Side-chain substitutions in a minibinder against an Agrococcus SnoaL-like protein

The target was a SnoaL-like domain-containing protein from Agrococcus, possibly one domain of the full protein. Its site combined loops bearing aromatic side chains with an alanine-rich helix near the C-terminus.

Target sequence: MRFAWVDDVMLADGRAAATFAQEWFRDRATVAVGGETWLFRKEGFGGDWAAALDGVDRIHARSISMWRMRWEVSAPSGTYEVQRSGSFPQATFSLLADGVVVGDIRSTGFWTYKPEMHAPDAMPAVEAAFVLWVVRRAIGRASSAAAASAT

Starting binder, 94 residues: SKAKAIFLDLMEKIKQGKLTYKQTAKIIDKLLKMMPKEEPEKALAVVFAIGSAISENMSDETAKKLKALTYQLLQKKFKDDPETQKLIKDLFFN

Computed backbone of the complex, before any changes:
């Protein structure tokens, strides 16, 4: 399954699967997926993230290493890891299940970070949307910090 | 520094959706002129952060226009540095 980002929509194998309504003032988005409305948000001051349905958190990304941009994701489908596999200026990640690489996340080009993921066909669209959203937010925050240091 | 203040203000305004294409282009040009030629990685770090924010908060059409403009500004800034120009081309289009 190939998950790609175009404007405010995630495509799954070229078909619209999720729509993001990103809040401009905080790391939070309302996401329409599978006929449901989810809330994606940053959790606390660390590198943790959550997705809620009907006010109940169902997906968590717990930071294993903020330095290496690595998360353990706990979701209804199971537990997996997302970790950065490239260094600046590359923004690539690996998706791991039971320590085995099962997918990847990358952007086309340098300027426009719109992450694209190849993942198992069984991956639920909401979990794919959450993983892509988290990676996009985290890259944006890290890039801002690096640029502030360079100025 | 002045460059840091301009960068942080630009980033905030992009996230708020307060800037037009022309306003954003003008600030990018100003900021790039303040970056040192001798340390191209600094200009690239700034451009990557700005591009990431633009792609997150602006339409794909506006982001495309700003990408093309920023590429031209970078090539002009590093006109006497062919190695850096090749790196920028590879980063933007490969």
């Amino acid at each position: 399954m190939r998950f790609a980002w175009v404007d405010d929509v995630m495509l799954a194998d070229g078909r619209a699967a999720a729509t993001f309504a990103q809040e401009w003032f905080r790391d939070r988005a309302t996401v329409a997926v599978g006929g449901e409305t989810w809330l994606f948000r940053k959790e606390g001051f660390g590198g943790d993230w959550a997705a809620a349905l009907d006010g109940v958190d169902r997906i968590h990304a717990r930071s294993i290493s903020m330095w290496r941009m690595r998360w353990e994701v706990s979701a209804p489908s199971g537990t997996y890891e997302v970790q950065r596999s490239g260094s600046f200026p590359q923004a690539t990640f690996s998706l791991l299940a039971d320590g085995v690489v099962v997918g990847d996340i990358r952007s086309t080009g340098f300027w426009t970070y719109k992450p694209e993921m190849h993942a198992p066909d069984a991956m639920p669209a909401v979990e794919a949307a959450f993983v892509l959203w988290v990676v996009r937010r985290a890259i944006g925050r890290a890039s801002s910090a690096a640029a502030a240091s360079a100025t | 520094s002045k460059a840091k203040a301009i960068f942080l203000d630009l980033m905030e305004k992009i996230k708020q959706g307060k800037l037009t294409y022309k306003q954003t282009a003008k600030i990018i040009d100003k900021l790039l002129k303040m970056m040192p030629k001798e340390e191209p990685e600094k200009a690239l770090a700034v451009v990557f952060a700005i591009g990431s924010a633009i792609s997150e908060n602006m339409s794909d059409e506006t982001a495309k226009k700003l990408k093309a403009l920023t590429y031209q500004l970078l090539q002009k800034k590093f006109k006497d540095d062919p190695e850096t120009q090749k790196l920028i081309k590879d980063l933007f289009f490969n």

All structures and binding outcomes described here were predicted by computation, and none was measured.

In the starting model, binder residues Val47, Lys67, Thr70 and Phe92 gathered around the target's Trp111, while Phe48 and Leu91 met the target's Phe110 and Pro89, respectively. Binder residues Lys4, Phe7, Met35, Lys42 and Val46 lay along the target's C-terminal end. Each candidate was made from the running best, initially this design, and compared with it.

The first candidate carried S52N, which was predicted to be tolerated, with no clear change. Ser52, in binder helix 3, had only grazed the target's Trp111, whereas Asn52 formed a backbone-to-backbone hydrogen bond with it. Such a bond makes no use of the new amide, which may explain the lack of gain. The starting design was kept.

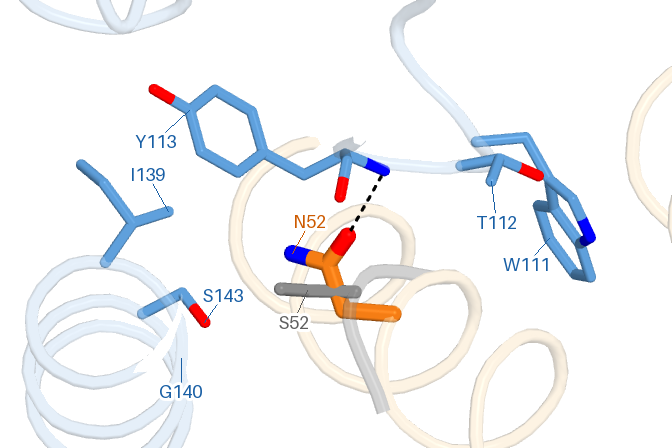
S52N is shown with the old side chain in gray, the new one in orange and target residues, including Trp111, Thr112 and Tyr113, in blue. In every panel, a dashed line is a polar contact in that particular model; the discussion ignores those that don't recur across predictions.

Together, F7D, A45L and F48L were predicted to be damaging. The binder's Phe7 had rested on target Ala147 and Thr151, its Phe48 on Phe110, and its Ala45 had just reached the target helix. The candidate could not be placed reliably. Losing aromatic surface and putting a charge beside alanine were plausible causes, but could not be separated.

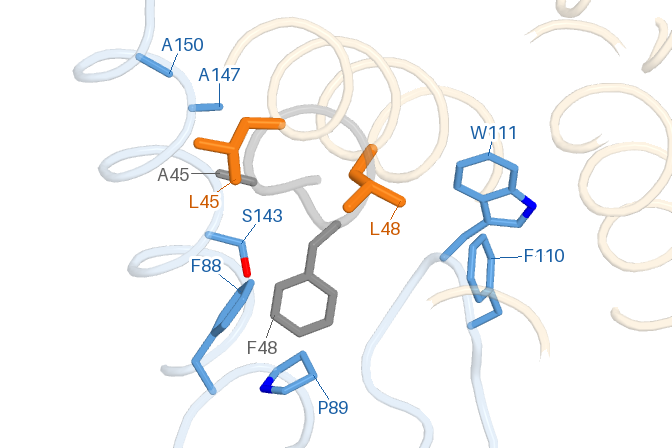
F48L and A45L are shown with target Phe88, Phe110, Ala147 and Ala150.

The combination of V46L, L66I and K67R was also predicted to be damaging. Binder Val46 had contacted target Ala147, while Lys67 and, marginally, Leu66 had touched target Trp111. Each substitution preserved chemical class but altered shape, and no dependable arrangement emerged to show which mattered.

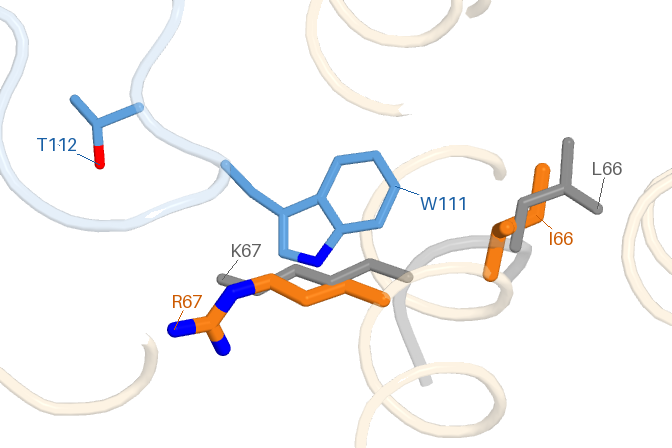
K67R and L66I appear beside target Trp111 and Thr112.

K4R, in binder helix 1, was predicted to be damaging. Arginine lay against the target's Thr151 just as lysine had, so the local contacts did not explain the result. Elsewhere, a hydrogen bond from the backbone of binder Ala63 to target Trp111 disappeared.

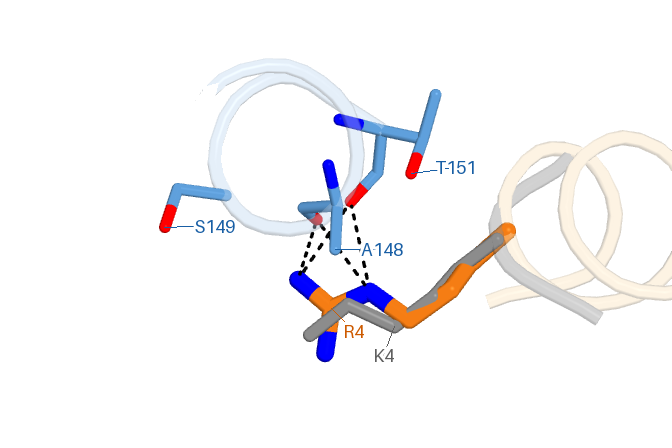
K4R is shown with target Ala148, Ser149 and Thr151.

For L91M, in binder helix 5, the predicted effect was severely damaging. Leucine had packed against the target's Pro89, and with methionine the binding geometry became uncertain. A branched side chain may have suited the rigid proline ring better than a flexible, linear one.

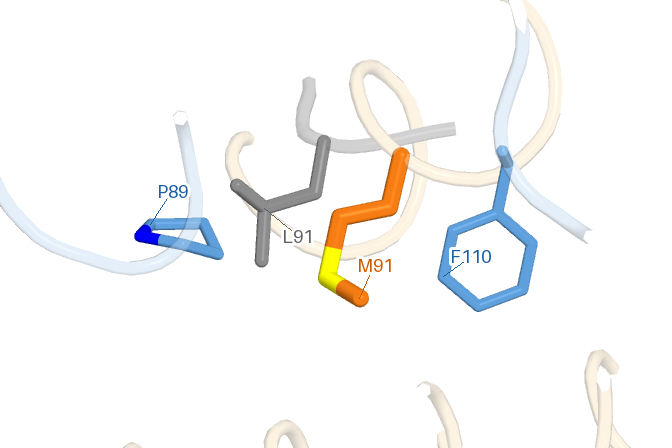
L91M appears with target Pro89 and Phe110.

The next candidate combined F7Y, A45I and S52N and was predicted to be strongly advantageous. Binder Tyr7 kept the ring's contacts with target Ala147 and Thr151, added Ala148, and hydrogen-bonded to the backbone of Ser144. Binder Ile45 reached much farther than alanine, packing against target Phe88, Ala146, Ala147 and Ala150; the small side chains of an alanine-rich helix leave room for such a bulky neighbor. Binder Asn52 bonded to the target backbone at Trp111 and Tyr113 and also leaned on Tyr113.

Nearby, the binder's Leu44 gained contact with target Phe88, its Phe48 with Tyr113, and its Ser55 hydrogen-bonded to Thr112, although the Ala63 backbone bond was lost. Since S52N alone had changed little, the gain appeared to need at least one of its companions. All three substitutions were carried forward in the new running best.

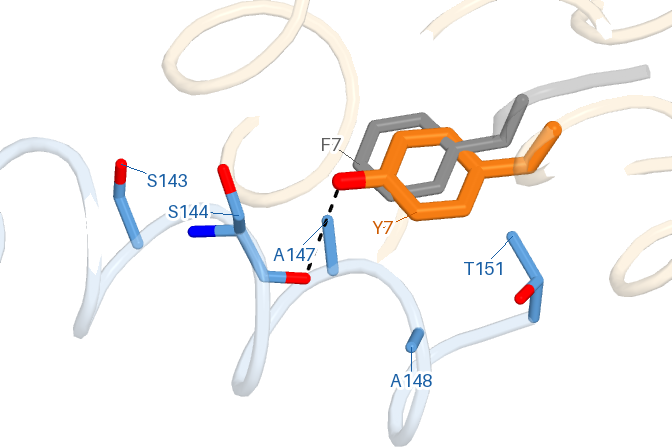
F7Y is shown with target Ser144, Ala147, Ala148 and Thr151.

A63S, in binder helix 4, was predicted to be advantageous. Alanine had scarcely met the target's Trp111, but serine formed a hydrogen bond with it, presumably between the hydroxyl and the indole NH. Binder Ser55 also gained a bond to that tryptophan's backbone. A small polar group seemed well suited to the edge of the ring, and this candidate became the running best.

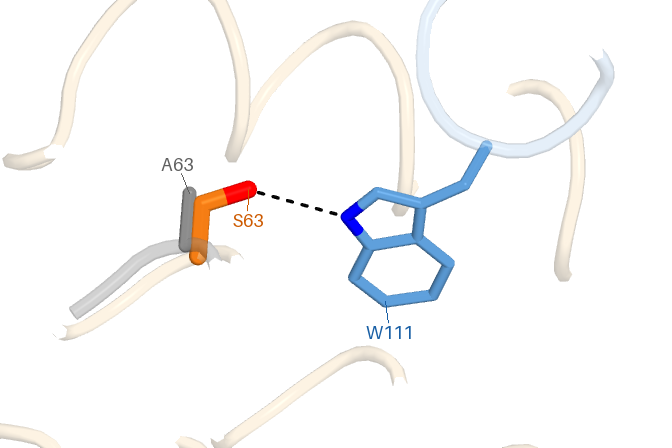
A63S appears beside target Trp111.

One turn along that helix, K67F was predicted to be severely damaging. Lysine had lain against target Trp111, probably through its flexible hydrocarbon stem. A rigid ring may not have fitted there, though the candidate gave no trustworthy complex in which to check.

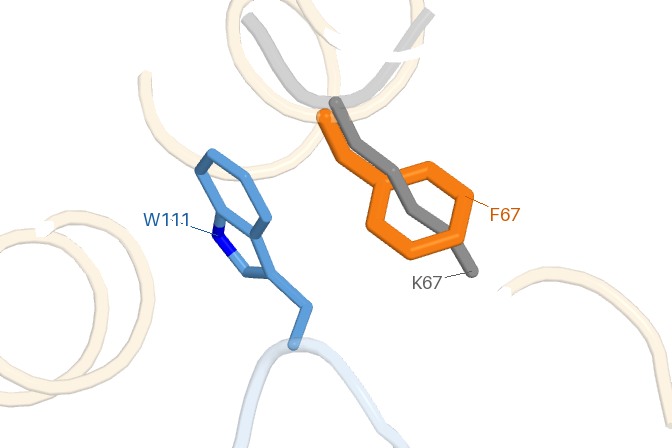
K67F is shown with target Trp111.

A candidate bearing L8D, I45K and N52S was predicted to be highly damaging to binding. Binder Asp8 lost leucine's faint contact with target Ala148, and Lys45 kept target Phe88 and Ala146 but gave up Ala147 and Ala150. Binder Ser52 lost the hydrogen bonds to the target loop, and the bond from binder Tyr7 to target Ser144 also vanished. Both parts of the site suffered, with no single substitution isolated.

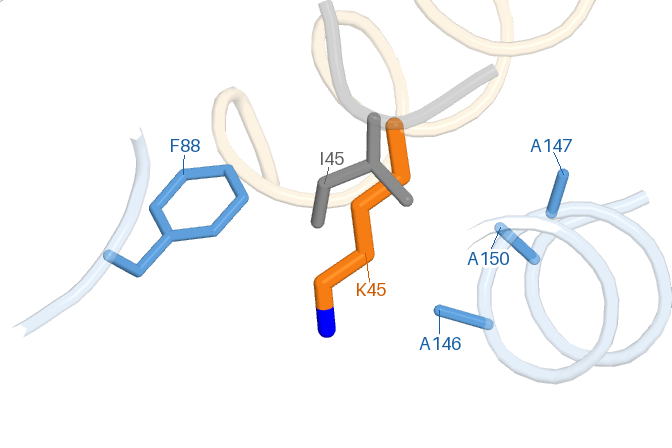
I45K is shown with target Phe88, Ala146, Ala147 and Ala150.

Made alone, N52S was predicted to be severely damaging. In the running best, binder Asn52 hydrogen-bonded to the target backbone at Phe110, Trp111 and Tyr113 and packed against Thr112 and Tyr113. Serine retained only the backbone-to-backbone bond with Trp111, and binder Ser55 lost its own bond to that residue. An amide can both donate and accept hydrogen bonds, which suits exposed loop backbone. Asparagine had added little in the starting design, so its value apparently depended on the surrounding substitutions.

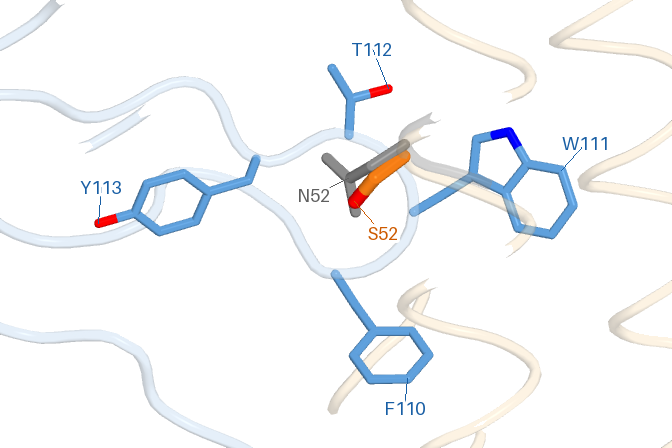
N52S appears with target Phe110, Trp111, Thr112 and Tyr113.

The prediction for F48K, in binder helix 3, was damaging. Phenylalanine had bridged target Phe88, Phe110 and Tyr113 in the loops and Ile139 and Ser143 in the helix. Lysine reached only Phe88 and Phe110, and binder Asn52 traded its bond to target Tyr113 for one to Trp111. A narrow, charged chain probably filled this largely nonpolar space poorly.

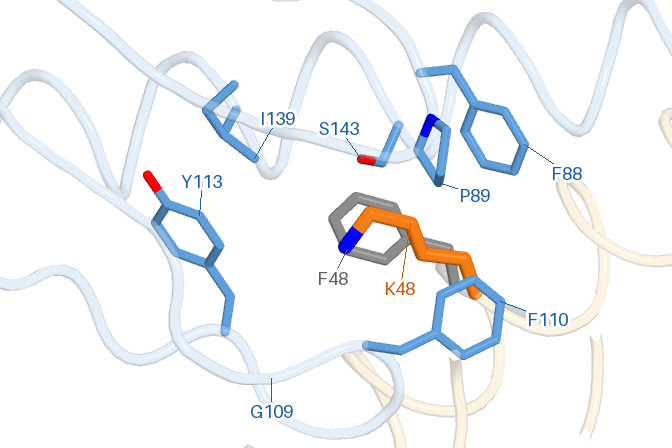
F48K is shown with target Phe88, Phe110, Tyr113, Ile139 and Ser143.

L44Q, I45V and I54L, all in binder helix 3, were together predicted to be very damaging. Leu44 had packed against target Phe88 and Phe110, whereas glutamine merely brushed Phe110. Binder Val45 and Leu54 kept their predecessors' partners, but Ser55 lost its bond to target Trp111. Position 44 showed the clearest loss, though the altered shapes at the other positions could also have contributed.

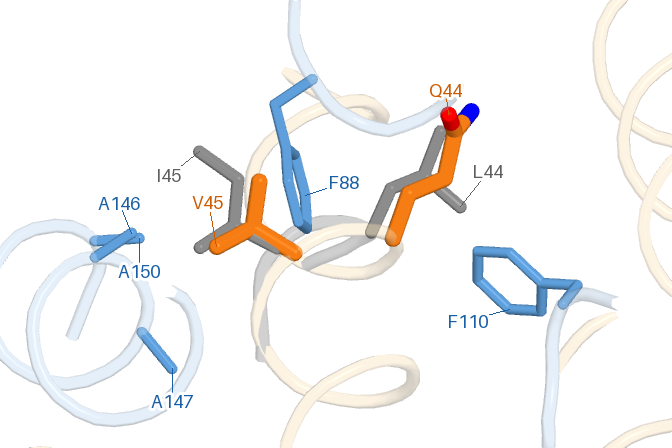
I45V and L44Q appear with target Phe88, Phe110, Ala146, Ala147 and Ala150.

Combining K42R, L44G and L66V was predicted to be severely damaging. Binder Arg42 added a hydrogen bond to the backbone of target Ala150, and Val66 still touched target Trp111. Binder Gly44, however, had almost no contact with target Phe88 and Phe110. Lost packing and glycine's tendency to destabilize helices may have outweighed the new bond.

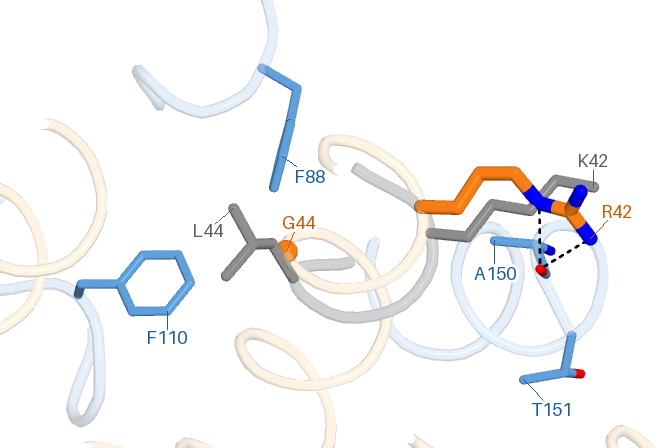
K42R and L44G are shown with target Phe88, Phe110, Ala150 and Thr151.

In binder helix 2, L31G was predicted to be highly damaging. Only a glancing contact with target Thr151 was lost, which seemed too little to explain the effect. Leucine may instead have supported the binder's own fold.

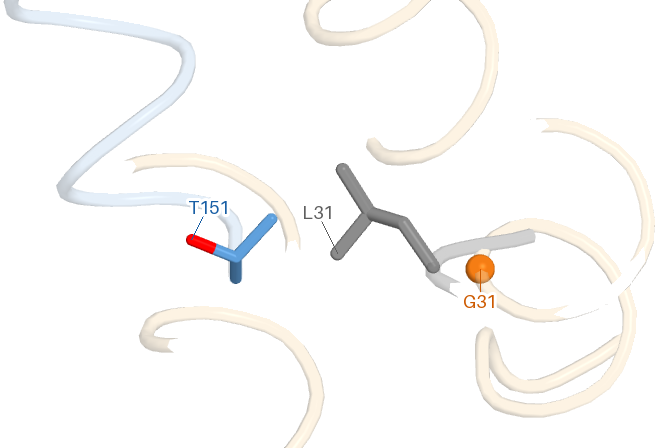
L31G appears near target Thr151.

The single substitution L44K was predicted to be damaging. Leucine's packing against target Phe88 and Phe110 shrank to a light touch on Phe110, and target Pro89 now met binder Phe48 instead of Leu91. Like glutamine and glycine, lysine apparently could not replace leucine's nonpolar surface against these rings.

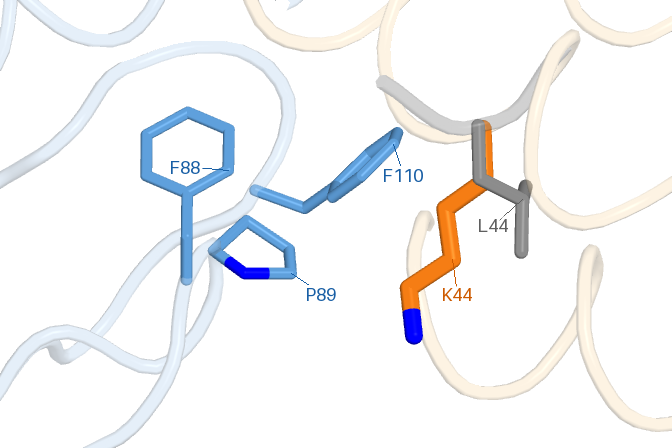
L44K is shown with target Phe88, Pro89 and Phe110.

With F92I, in binder helix 5, the expected effect was damaging. Phenylalanine had contacted target Phe110 and Trp111, while isoleucine held no consistent target contact. Hydrophobicity without the ring's reach seemed insufficient.

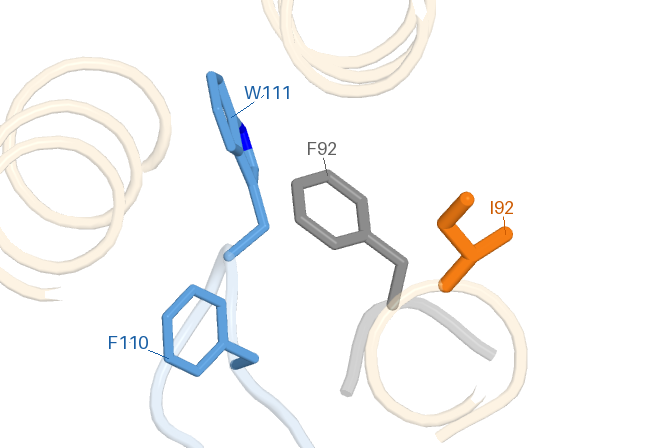
F92I appears with target Phe110 and Trp111.

F48M was predicted to be damaging. Methionine kept the contacts with target Phe88, Phe110 and Tyr113 but, like lysine, missed Ile139 and Ser143. Binder Leu44 also parted from target Phe88, and relief of a close approach between binder Asp60 and target Asp7 did not compensate. Spanning the loops and the helix appeared to call for a broad ring.

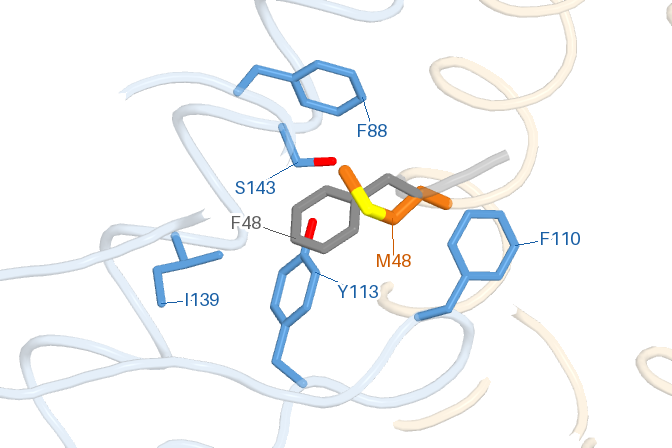
F48M is shown with target Phe88, Phe110, Tyr113, Ile139 and Ser143.

The best design overall therefore carried F7Y, A45I, S52N and A63S. Together these were predicted to be strongly advantageous relative to the start, and the interface was modelled with confidence.

Final binder: SKAKAIYLDLMEKIKQGKLTYKQTAKIIDKLLKMMPKEEPEKALIVVFAIGNAISENMSDETSKKLKALTYQLLQKKFKDDPETQKLIKDLFFN

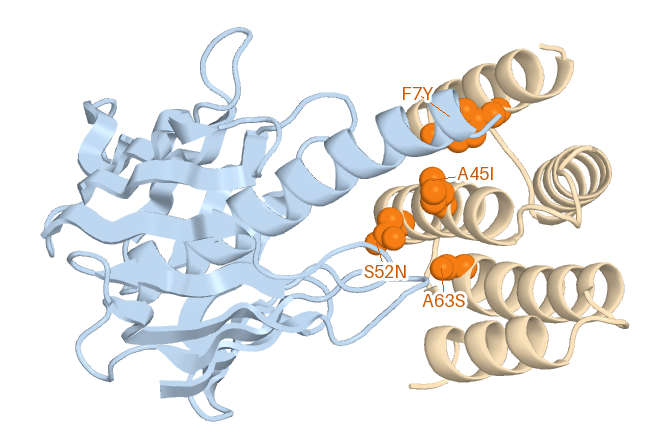
The final complex is shown with the target in pale blue, the binder in pale orange and the side chains that differ from the start as orange spheres.

The predictions favored a binder that engaged the target's aromatic loops and alanine-rich helix together. Binder helix 3 carried much of the interface, with branched nonpolar side chains at 44 and 45, phenylalanine at 48, and asparagine at 52 to bond with the loop backbone. Tyrosine at binder position 7 supplied packing and a hydrogen bond along the target helix, although its benefit was never separated from that of Ile45. Around target Trp111, the models favored small hydroxyl-bearing residues at binder positions 55 and 63, lysine at 67 and phenylalanine at 92, with Leu91 retained against target Pro89.

The predictions argued against charged or polar side chains at binder positions 44, 45 and 48, against giving up the rings at 48 and 92, and against glycine at the helical positions 31 and 44. Even conservative exchanges at 4 and 91 were disfavored, suggesting that side-chain shape mattered here as well as chemical class.